Scientist: The target is a cyclic nucleotide-binding protein from Pedobacter, possibly a single domain: MKITETDSRKTRLESILRNEIIPKLEAIMGPIKESCIETLMENCKLKAVIKDQYIEEGGSFEDGNMHYLHSGIARSCYYDPDIDKPIISRIWKKQEVMFDVNSFVNSGIRTEAIQMLEDGELISISYYSLKHILETYPKMLLLLLYLQAEREKHNKFYQHLLKLTVEERVRLYLNDNPTLCNRINKDCIALHLGISRSKFSSAYTLYKQQKDAQTA

The starting binder is a nanobody: EVQLLESGGGLVQPGGSLRLSCAASGFLFEYSNMSWVRQAPGKGPEWVSGILDVLGATYYADSVKGRFTISRDNSKNTLYLQMNSLRAEDTAVYYCAKPDSWVGSTNFEYRGQGTLVTVSS

Here is the predicted structure of the unmutated complex.
């Protein structure tokens, strides 16, 4: 039997689910029934995505998805007309789950877009499929609790960063994300940190000097 | 500067126990996922255990499940690995690591100098 590109993606999807995702879910909620794993495989899709592609746009509940970022970097953003620039609310790293818990729980309008900042690979599930899985396997609701708690911790970290001097903010953010400047546009990082490009550049130079001394 | 300083290694008989500690500084420890990785002499690195910053979710390699327990104390910026029922195959240098993403990878943004655990009669 010839393995087609679609069959190869299906095999790869199962491998990622069983070897990466399910162990993490079981650490959160305990053993997961094989029937639930099979339902996830039937409803999740492995997608190749490219730099600058929008994988989520604002809009109605029925167009929403939850995405596992298997590889690549992405950003959540919305447009603020008072600033006339995108507001970058989060930069997503590999193995994170990109999900608007509030719009899903409230069946409401999604207000942020998600855009790839480099090529990558996603495992995606629609809001409708996710809703059905949660109704059939209520234990999976612990995933929503985990994702909301993770979002709250991330927001507290971000609020803490905004209280720091520019130099400390850049240093602590890049310590958590040490390869980021080599992979995405520094303007994007500066916008996310709420600082001008020139101030970011100066702080980045200091960070690089300190990091080079630390690793020499 | 980011520092991860492991301690608690030593020589122990099979079936014995050790508790490893890792003092962390230079980043906001409580908001970071953390891992333990080990490297036996002449072998590649092997992921051992990880702990998320949220809900205290923990992960273990199959080779250590039921014997090892990872934990953290955010007030002390310290990561721990309780190792019980030690076997000769657990002999390795153990590294505390800050992964670049989720746990379960041997590719890390930072790791310490390591602490040697030797399991031998």
């Amino acid at each position: 039997m010839k393995i087609t590109e679609t069959d190869s993606r299906k095999t790869r999807l199962e491998s990622i689910l069983r070897n990466e995702i399910i162990p993490k879910l079981e650490a959160i909620m305990g053993p997961i029934k094989e029937s639930c794993i099979e339902t996830l495989m039937e409803n999740c899709k492995l997608k190749a995505v490219i730099k600058d592609q929008y994988i989520e746009e604002g809009g109605s509940f029925e167009d929403g998805n939850m995405h596992y970022l298997h590889s690549g970097i992405a950003r959540s953003c919305y447009y603020d007309p008072d600033i006339d620039k995108p507001i970058i609310s989060r930069i997503w790293k590999k193995q994170e789950v990109m999900f608007d818990v509030n719009s899903f729980v409230n069946s409401g309008i999604r207000t942020e877009a998600i855009q790839m900042l480099e090529d990558g690979e996603l495992i995606s599930i629609s809001y409708y499929s996710l809703k059905h899985i949660l109704e059939t396997y209520p234990k999976m609701l612990l995933l929503l609790l985990y994702l909301q708690a993770e979002r709250e911790k991330h927001n507290k970290f971000y609020q803490h960063l905004l209280k720091l001097t520019v130099e400390e903010r850049v240093r602590l953010y890049l310590n958590d994300n040490p390869t980021l400047c080599n992979r995405i546009n520094k303007d994007c990082i500066a916008l996310h940190l709420g600082i001008s490009r020139s101030k970011f550049s100066s702080a980045y130079t200091l960070y690089k000097q300190q990091k080079d001394a630390q690793t020499a | 500067e980011v520092q991860l300083l492991e301690s608690g290694g030593g020589l122990v008989q099979p079936g014995g126990s050790l508790r490893l500690s890792c003092a962390a500084s230079g980043f906001l420890f409580e908001y970071s996922n953390m891992s333990w990785v080990r490297q036996a002499p002449g072998k590649g690195p092997e992921w051992v255990s990880g702990i998320l910053d949220v809900l205290g979710a923990t992960y273990y390699a199959d080779s250590v499940k039921g014997r090892f327990t990872i934990s953290r104390d955010n007030s002390k910026n310290t990561l721990y690995l309780q190792m019980n029922s030690l076997r000769a195959e657990d002999t390795a240098v153990y590294y505390c690591a800050k992964p670049d993403s989720w746990v379960g990878s041997t590719n890390f943004e930072y790791r310490g100098q390591g602490t040697l655990v030797t399991v031998s009669s």

Where does it sit?

Colleague: On several target helices and a strand carrying Gln95 to Val97, numbering each chain sequentially. Every structure and outcome here is predicted rather than measured.

Scientist: Binder Val54, in CDR2, touches target Tyr146, Ala149, Glu150 and Lys153; Asp100, in CDR3, forms a salt bridge with target Lys94. Any penalty from histidine in place of Val54 and phenylalanine in place of Asp100?

Colleague: Yes, a predicted penalty, and no reliable pose. Crowding or the lost charge could be responsible.

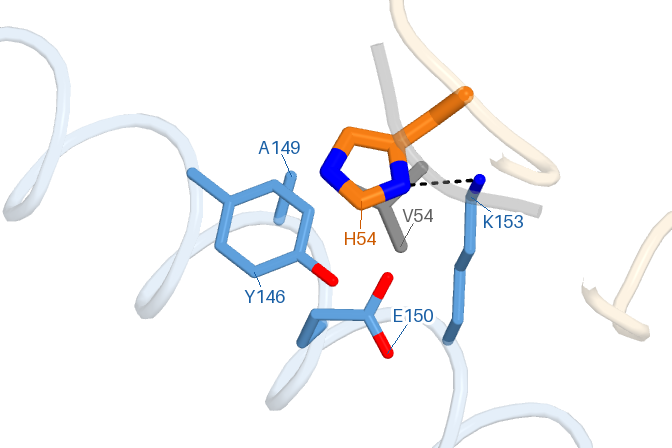
Histidine in place of Val54 near target Tyr146 and Lys153, with the old side chain gray, the new orange and the target blue. These views use one predicted model apiece and draw its polar contacts as dashes; the text counts only contacts that most of the models share.

Scientist: CDR2's Leu52 touches target Tyr146, while CDR3's Tyr110 meets target Asn175 and Pro178. Is isoleucine in place of Leu52, with asparagine in place of Tyr110, an upgrade or a downgrade?

Colleague: A predicted downgrade, with uncertain placement. Losing the ring may matter, but neither change is isolated.

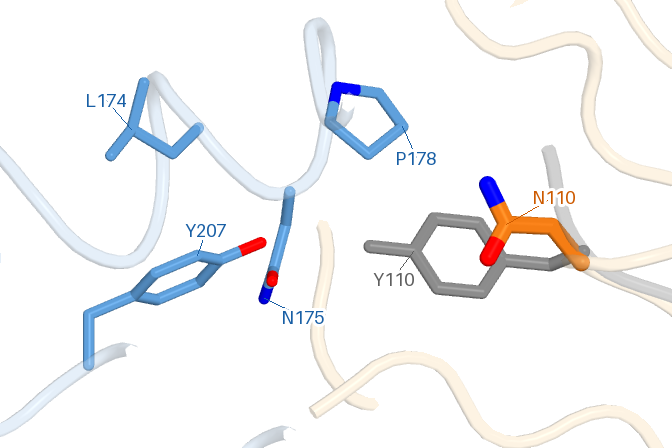
Asparagine in place of Tyr110, overlaid on the parent pose near target Asn175 and Pro178.

Scientist: CDR3's Ser101 hydrogen-bonds to target Gln95. Would phenylalanine in its place make a poorer binder?

Colleague: Yes, a poorer one is predicted, without a dependable pose. Presumably the hydrogen bond goes and the ring finds no seat in this context.

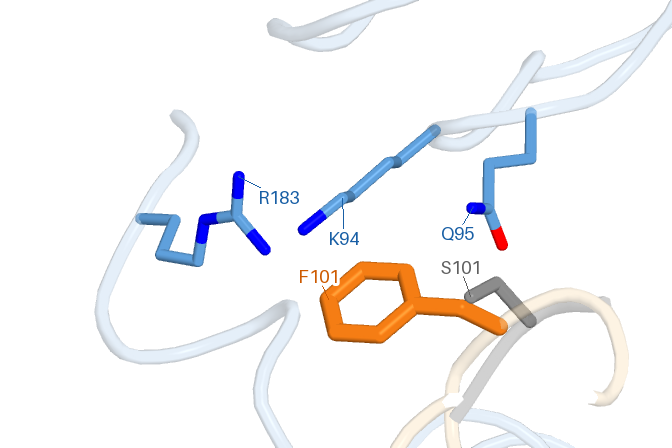
Phenylalanine in place of Ser101, near target Lys94 and Gln95.

Scientist: CDR2's Leu55 rests on target Tyr146. Does isoleucine in place of Leu55, together with phenylalanine in place of Ser101, beat the parent sequence?

Colleague: Yes, its predicted binding is far better, and it becomes the parent sequence. The pose shifts, putting Ile55 on target Ala149. Phe101 lies against target Glu96, Val97, Leu147 and Glu150, its backbone hydrogen-bonding to Tyr146. Burying the ring probably helps, but since phenylalanine alone fares worse, the gain depends on the change at 55.

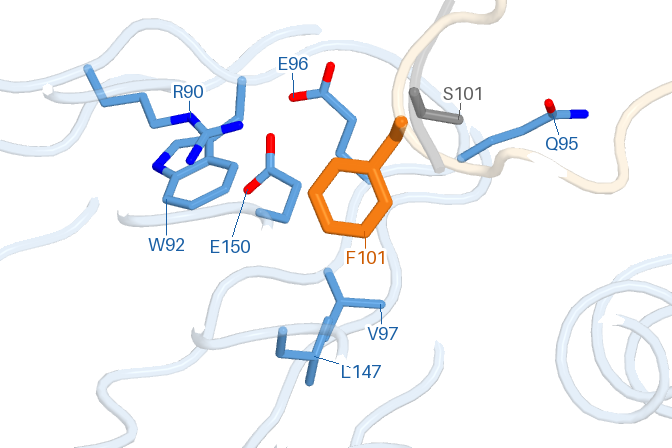
Phenylalanine in place of Ser101 near target Val97 and Leu147, with the earlier binder overlaid on this variant's pose.

Scientist: CDR2's Tyr59 now contacts target Ile28 and Tyr146. What would you expect from lysine in its place?

Colleague: Expect much weaker binding. Lysine only grazes target Ala27 and Ile28, and binder Asn33 and Val54 lose contacts. A ring likely covers this greasy patch better than a flexible, charged chain.

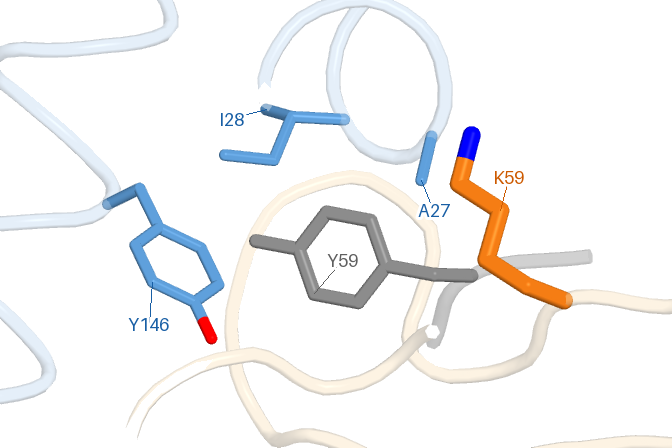
Lysine in place of Tyr59, near target Ile28 and Tyr146.

Scientist: In CDR3, Thr106 has no lasting target contact, and Glu109 touches target Pro178. True or false: valine in place of Thr106 plus alanine in place of Glu109 weakens binding.

Colleague: True, greatly, in the prediction. Ala109 still reaches Pro178; binder Val54 gains target Ala149, while binder Asp53 leaves target Lys153. These contacts don't explain so large a drop.

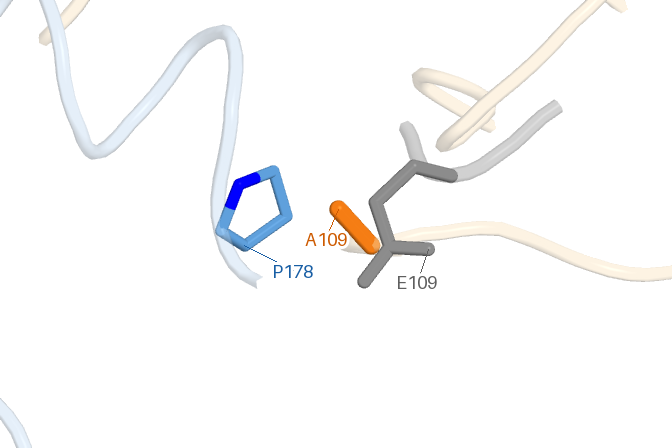
Alanine in place of Glu109, beside target Pro178.

Scientist: Binder Phe101 sits against target Val97 and Leu147. Any cost to histidine in its place?

Colleague: Yes, a large predicted cost, and no trustworthy pose. The smaller, more polar ring probably suits those hydrophobic neighbours poorly.

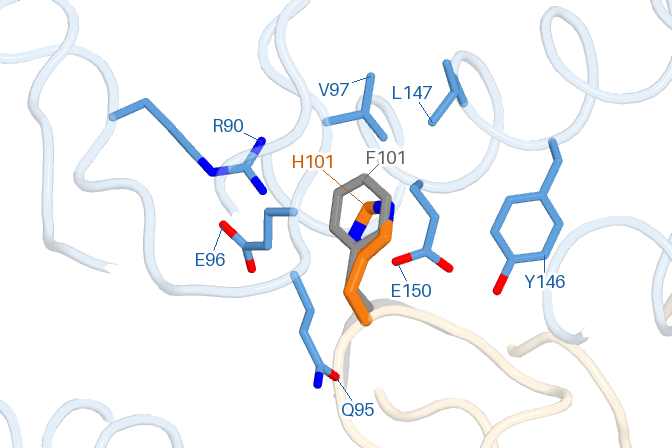
Histidine in place of Phe101, near target Val97 and Leu147.

Scientist: Phe101 also touches target Glu96 and Glu150. Is arginine in its place a step up or down?

Colleague: A long step down, as modelled, with the pose unresolved. Despite the nearby acids, this spot seems to prefer a nonpolar ring to a positive charge.

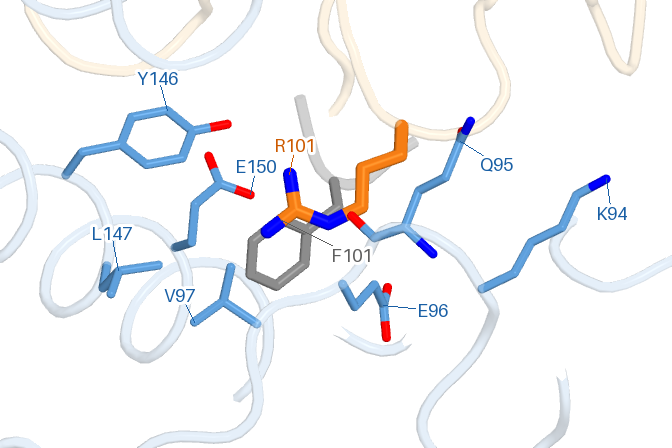
Arginine in place of Phe101, near target Glu96 and Glu150.

Scientist: CDR3's Trp102 contacts target Lys24, Leu25, Val97, Leu143 and Tyr146; its neighbour Val103 makes a backbone hydrogen bond to Tyr146. Suppose we have glycine in place of Trp102 and proline in place of Val103. A poorer binder?

Colleague: Yes, predicted to be far poorer, with no convincing placement. Glycine removes the ring and proline constrains the backbone; either could be to blame.

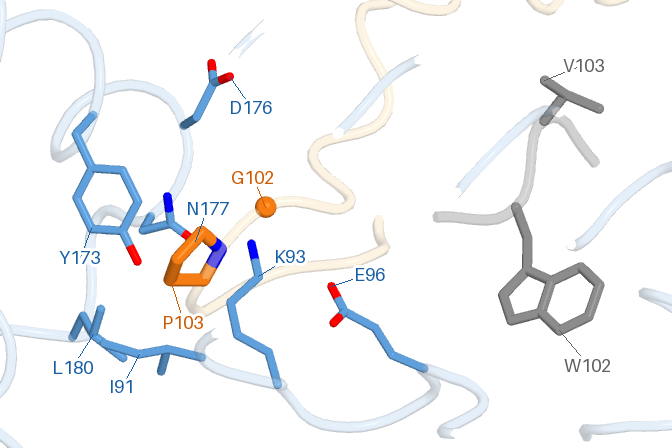
Glycine and proline in place of Trp102 and Val103, overlaid on the parent pose, with target Lys93 and Glu96.

Scientist: CDR3's Gly104 just brushes target Ala27. Is glutamate in its place better than the parent sequence?

Colleague: No, computed binding is far worse and the pose uncertain. There may be no room for a charged side chain, or the loop may need glycine's flexibility.

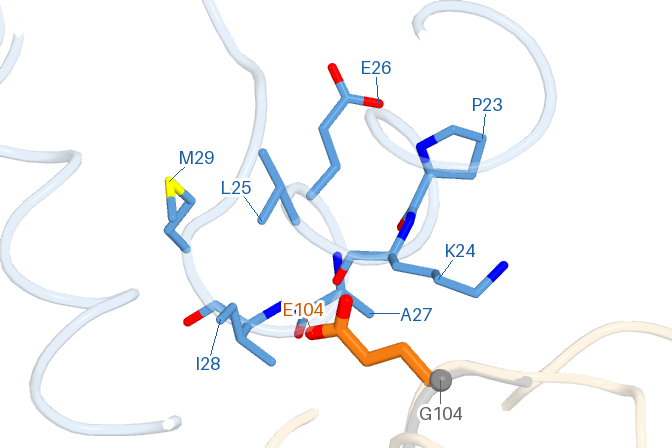
Glutamate in place of Gly104, overlaid on the parent pose near target Glu26 and Ala27.

Scientist: CDR1's Gly26 skims target Arg171, Leu172 and Asn175. What should I expect from isoleucine in its place?

Colleague: Expect much weaker binding, with no settled pose. A branched side chain may distort this turn, though the light contacts leave the cause open.

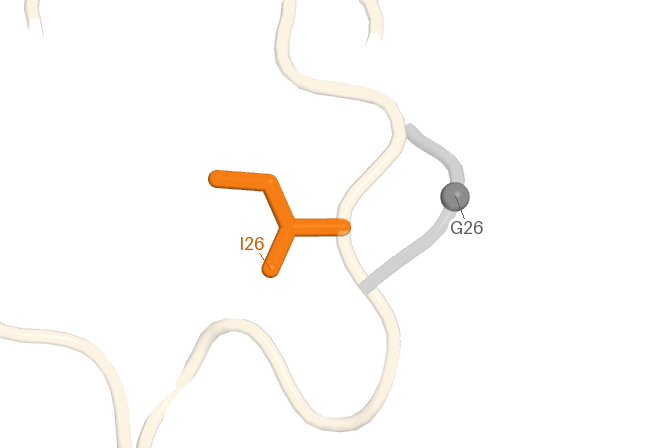
Isoleucine in place of Gly26, overlaid on the parent pose, with no target residue close enough to draw.

Scientist: Binder Trp102 spans target Leu25 and Leu143, and binder Glu109 meets target Pro178. True or false: phenylalanine in place of Trp102, with alanine in place of Glu109, weakens binding.

Colleague: True, by a wide predicted margin, and no clear pose emerges. A smaller ring may underfill the site, but Ala109 also appears in an earlier losing variant, so blame is unclear.

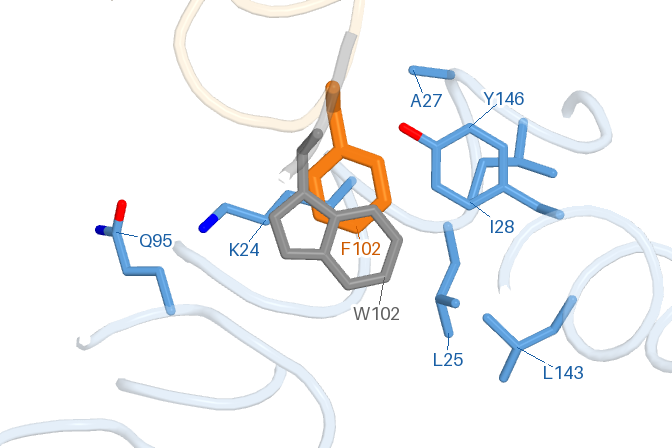
Phenylalanine in place of Trp102, near target Leu25, Leu143 and Tyr146.

Scientist: Trp102 also hydrogen-bonds to the backbone of target Gln95. Any penalty from tyrosine in its place, alone?

Colleague: Yes, a heavy predicted penalty, without reliable docking. Tryptophan's breadth and ring NH probably provide a fit that tyrosine cannot copy.

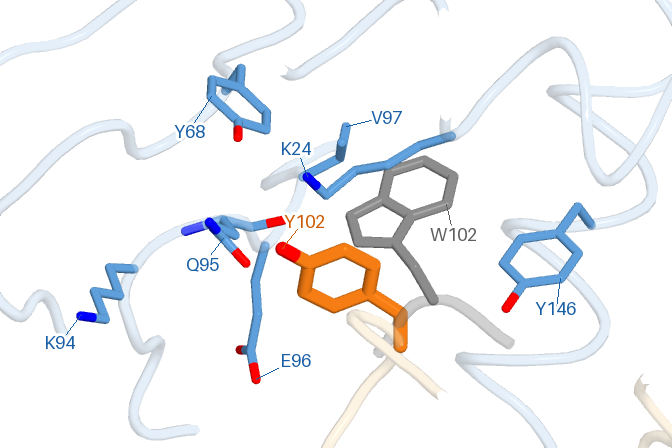
Tyrosine in place of Trp102, overlaid on the parent pose near target Gln95 and Val97.

Scientist: Binder Ile55 leans on target Ala149. Is glycine in its place an upgrade or a downgrade?

Colleague: A predicted upgrade, and the new parent sequence. Gly55 makes no persistent contact, but binder Asp53 gains a salt bridge to target Lys156 and Trp102 settles against target Gln95, while binder Val2 loses target Asn175. Glycine may let CDR2 relax, so perhaps the earlier gain owes more to removing leucine than to adding isoleucine.

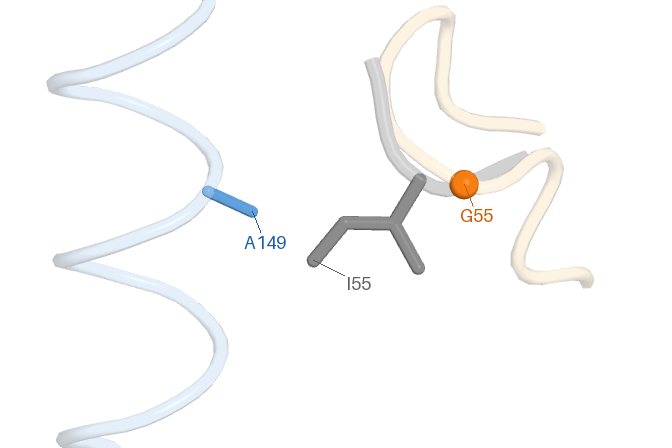
Glycine in place of Ile55, near target Ala149.

Scientist: CDR1's Leu28 contacts target Phe157, His160 and Leu172, and binder Tyr110 hydrogen-bonds to target Asn175's backbone. Would tryptophan in place of Leu28 and alanine in place of Tyr110 make a poorer binder?

Colleague: Yes, far poorer by prediction, with no credible pose. Tryptophan may overfill its patch, and alanine cannot make tyrosine's hydrogen bond; their effects can't be separated.

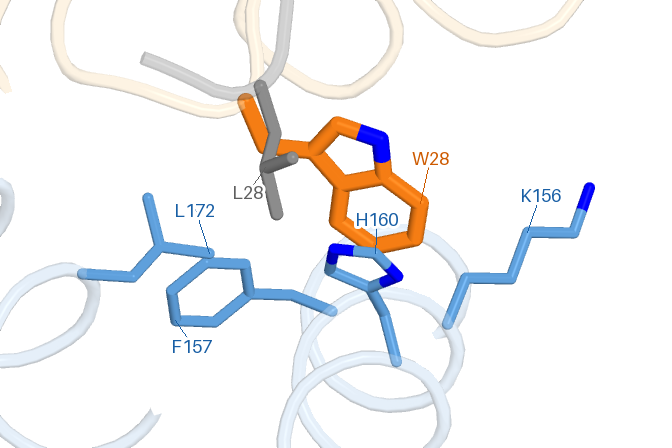
Tryptophan in place of Leu28, near target Phe157, His160 and Leu172.

Scientist: CDR2's Asp53 touches target Lys153 and pairs with Lys156. Does alanine in its place improve on the parent sequence?

Colleague: Yes, it is predicted to bind better, and it is kept. Ala53 retains Lys153 without the salt bridge, while binder Asn33 and Trp102 lose some packing. The contacts don't explain the gain; perhaps alanine is cheaper to strip of water.

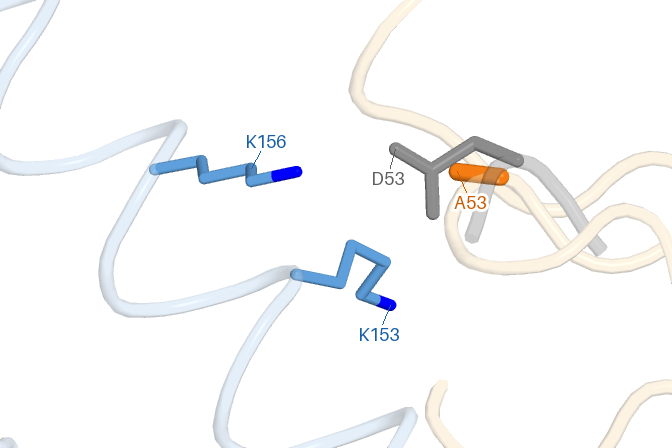
Alanine in place of Asp53, near target Lys153 and Lys156.

Scientist: Which variant ranks best overall?

Colleague: The one carrying Ala53, Gly55 and Phe101, with a confident interface and predicted binding far better than the start: EVQLLESGGGLVQPGGSLRLSCAASGFLFEYSNMSWVRQAPGKGPEWVSGILAVGGATYYADSVKGRFTISRDNSKNTLYLQMNSLRAEDTAVYYCAKPDFWVGSTNFEYRGQGTLVTVSS

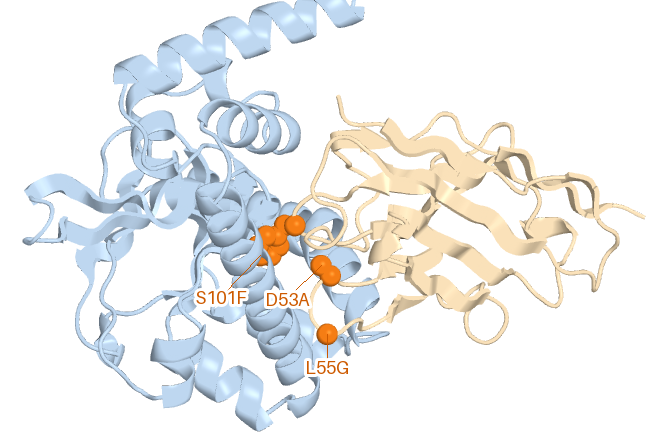
The final complex, target pale blue and binder pale orange, with side chains that differ from the start as orange spheres.

Scientist: So what does this target want from a binder?

Colleague: The predictions favor large hydrophobic rings in CDR3: Phe101 against target Val97 and Leu147, and Trp102 against target Leu25, Leu143 and Tyr146. In CDR2 they favor aromatic Tyr59 over target Ile28, with small residues at 53 and 55. Binder Leu28, Val103 and Tyr110 look worth keeping, though they are only changed in pairs. Binder Lys98 and Asp100 supply modelled salt bridges to target Asp176 and Lys93.

They disfavor histidine or arginine at 101, smaller rings at 102, lysine at 59, bulky replacements for Gly26 or Gly104, and Phe101 alongside Leu55.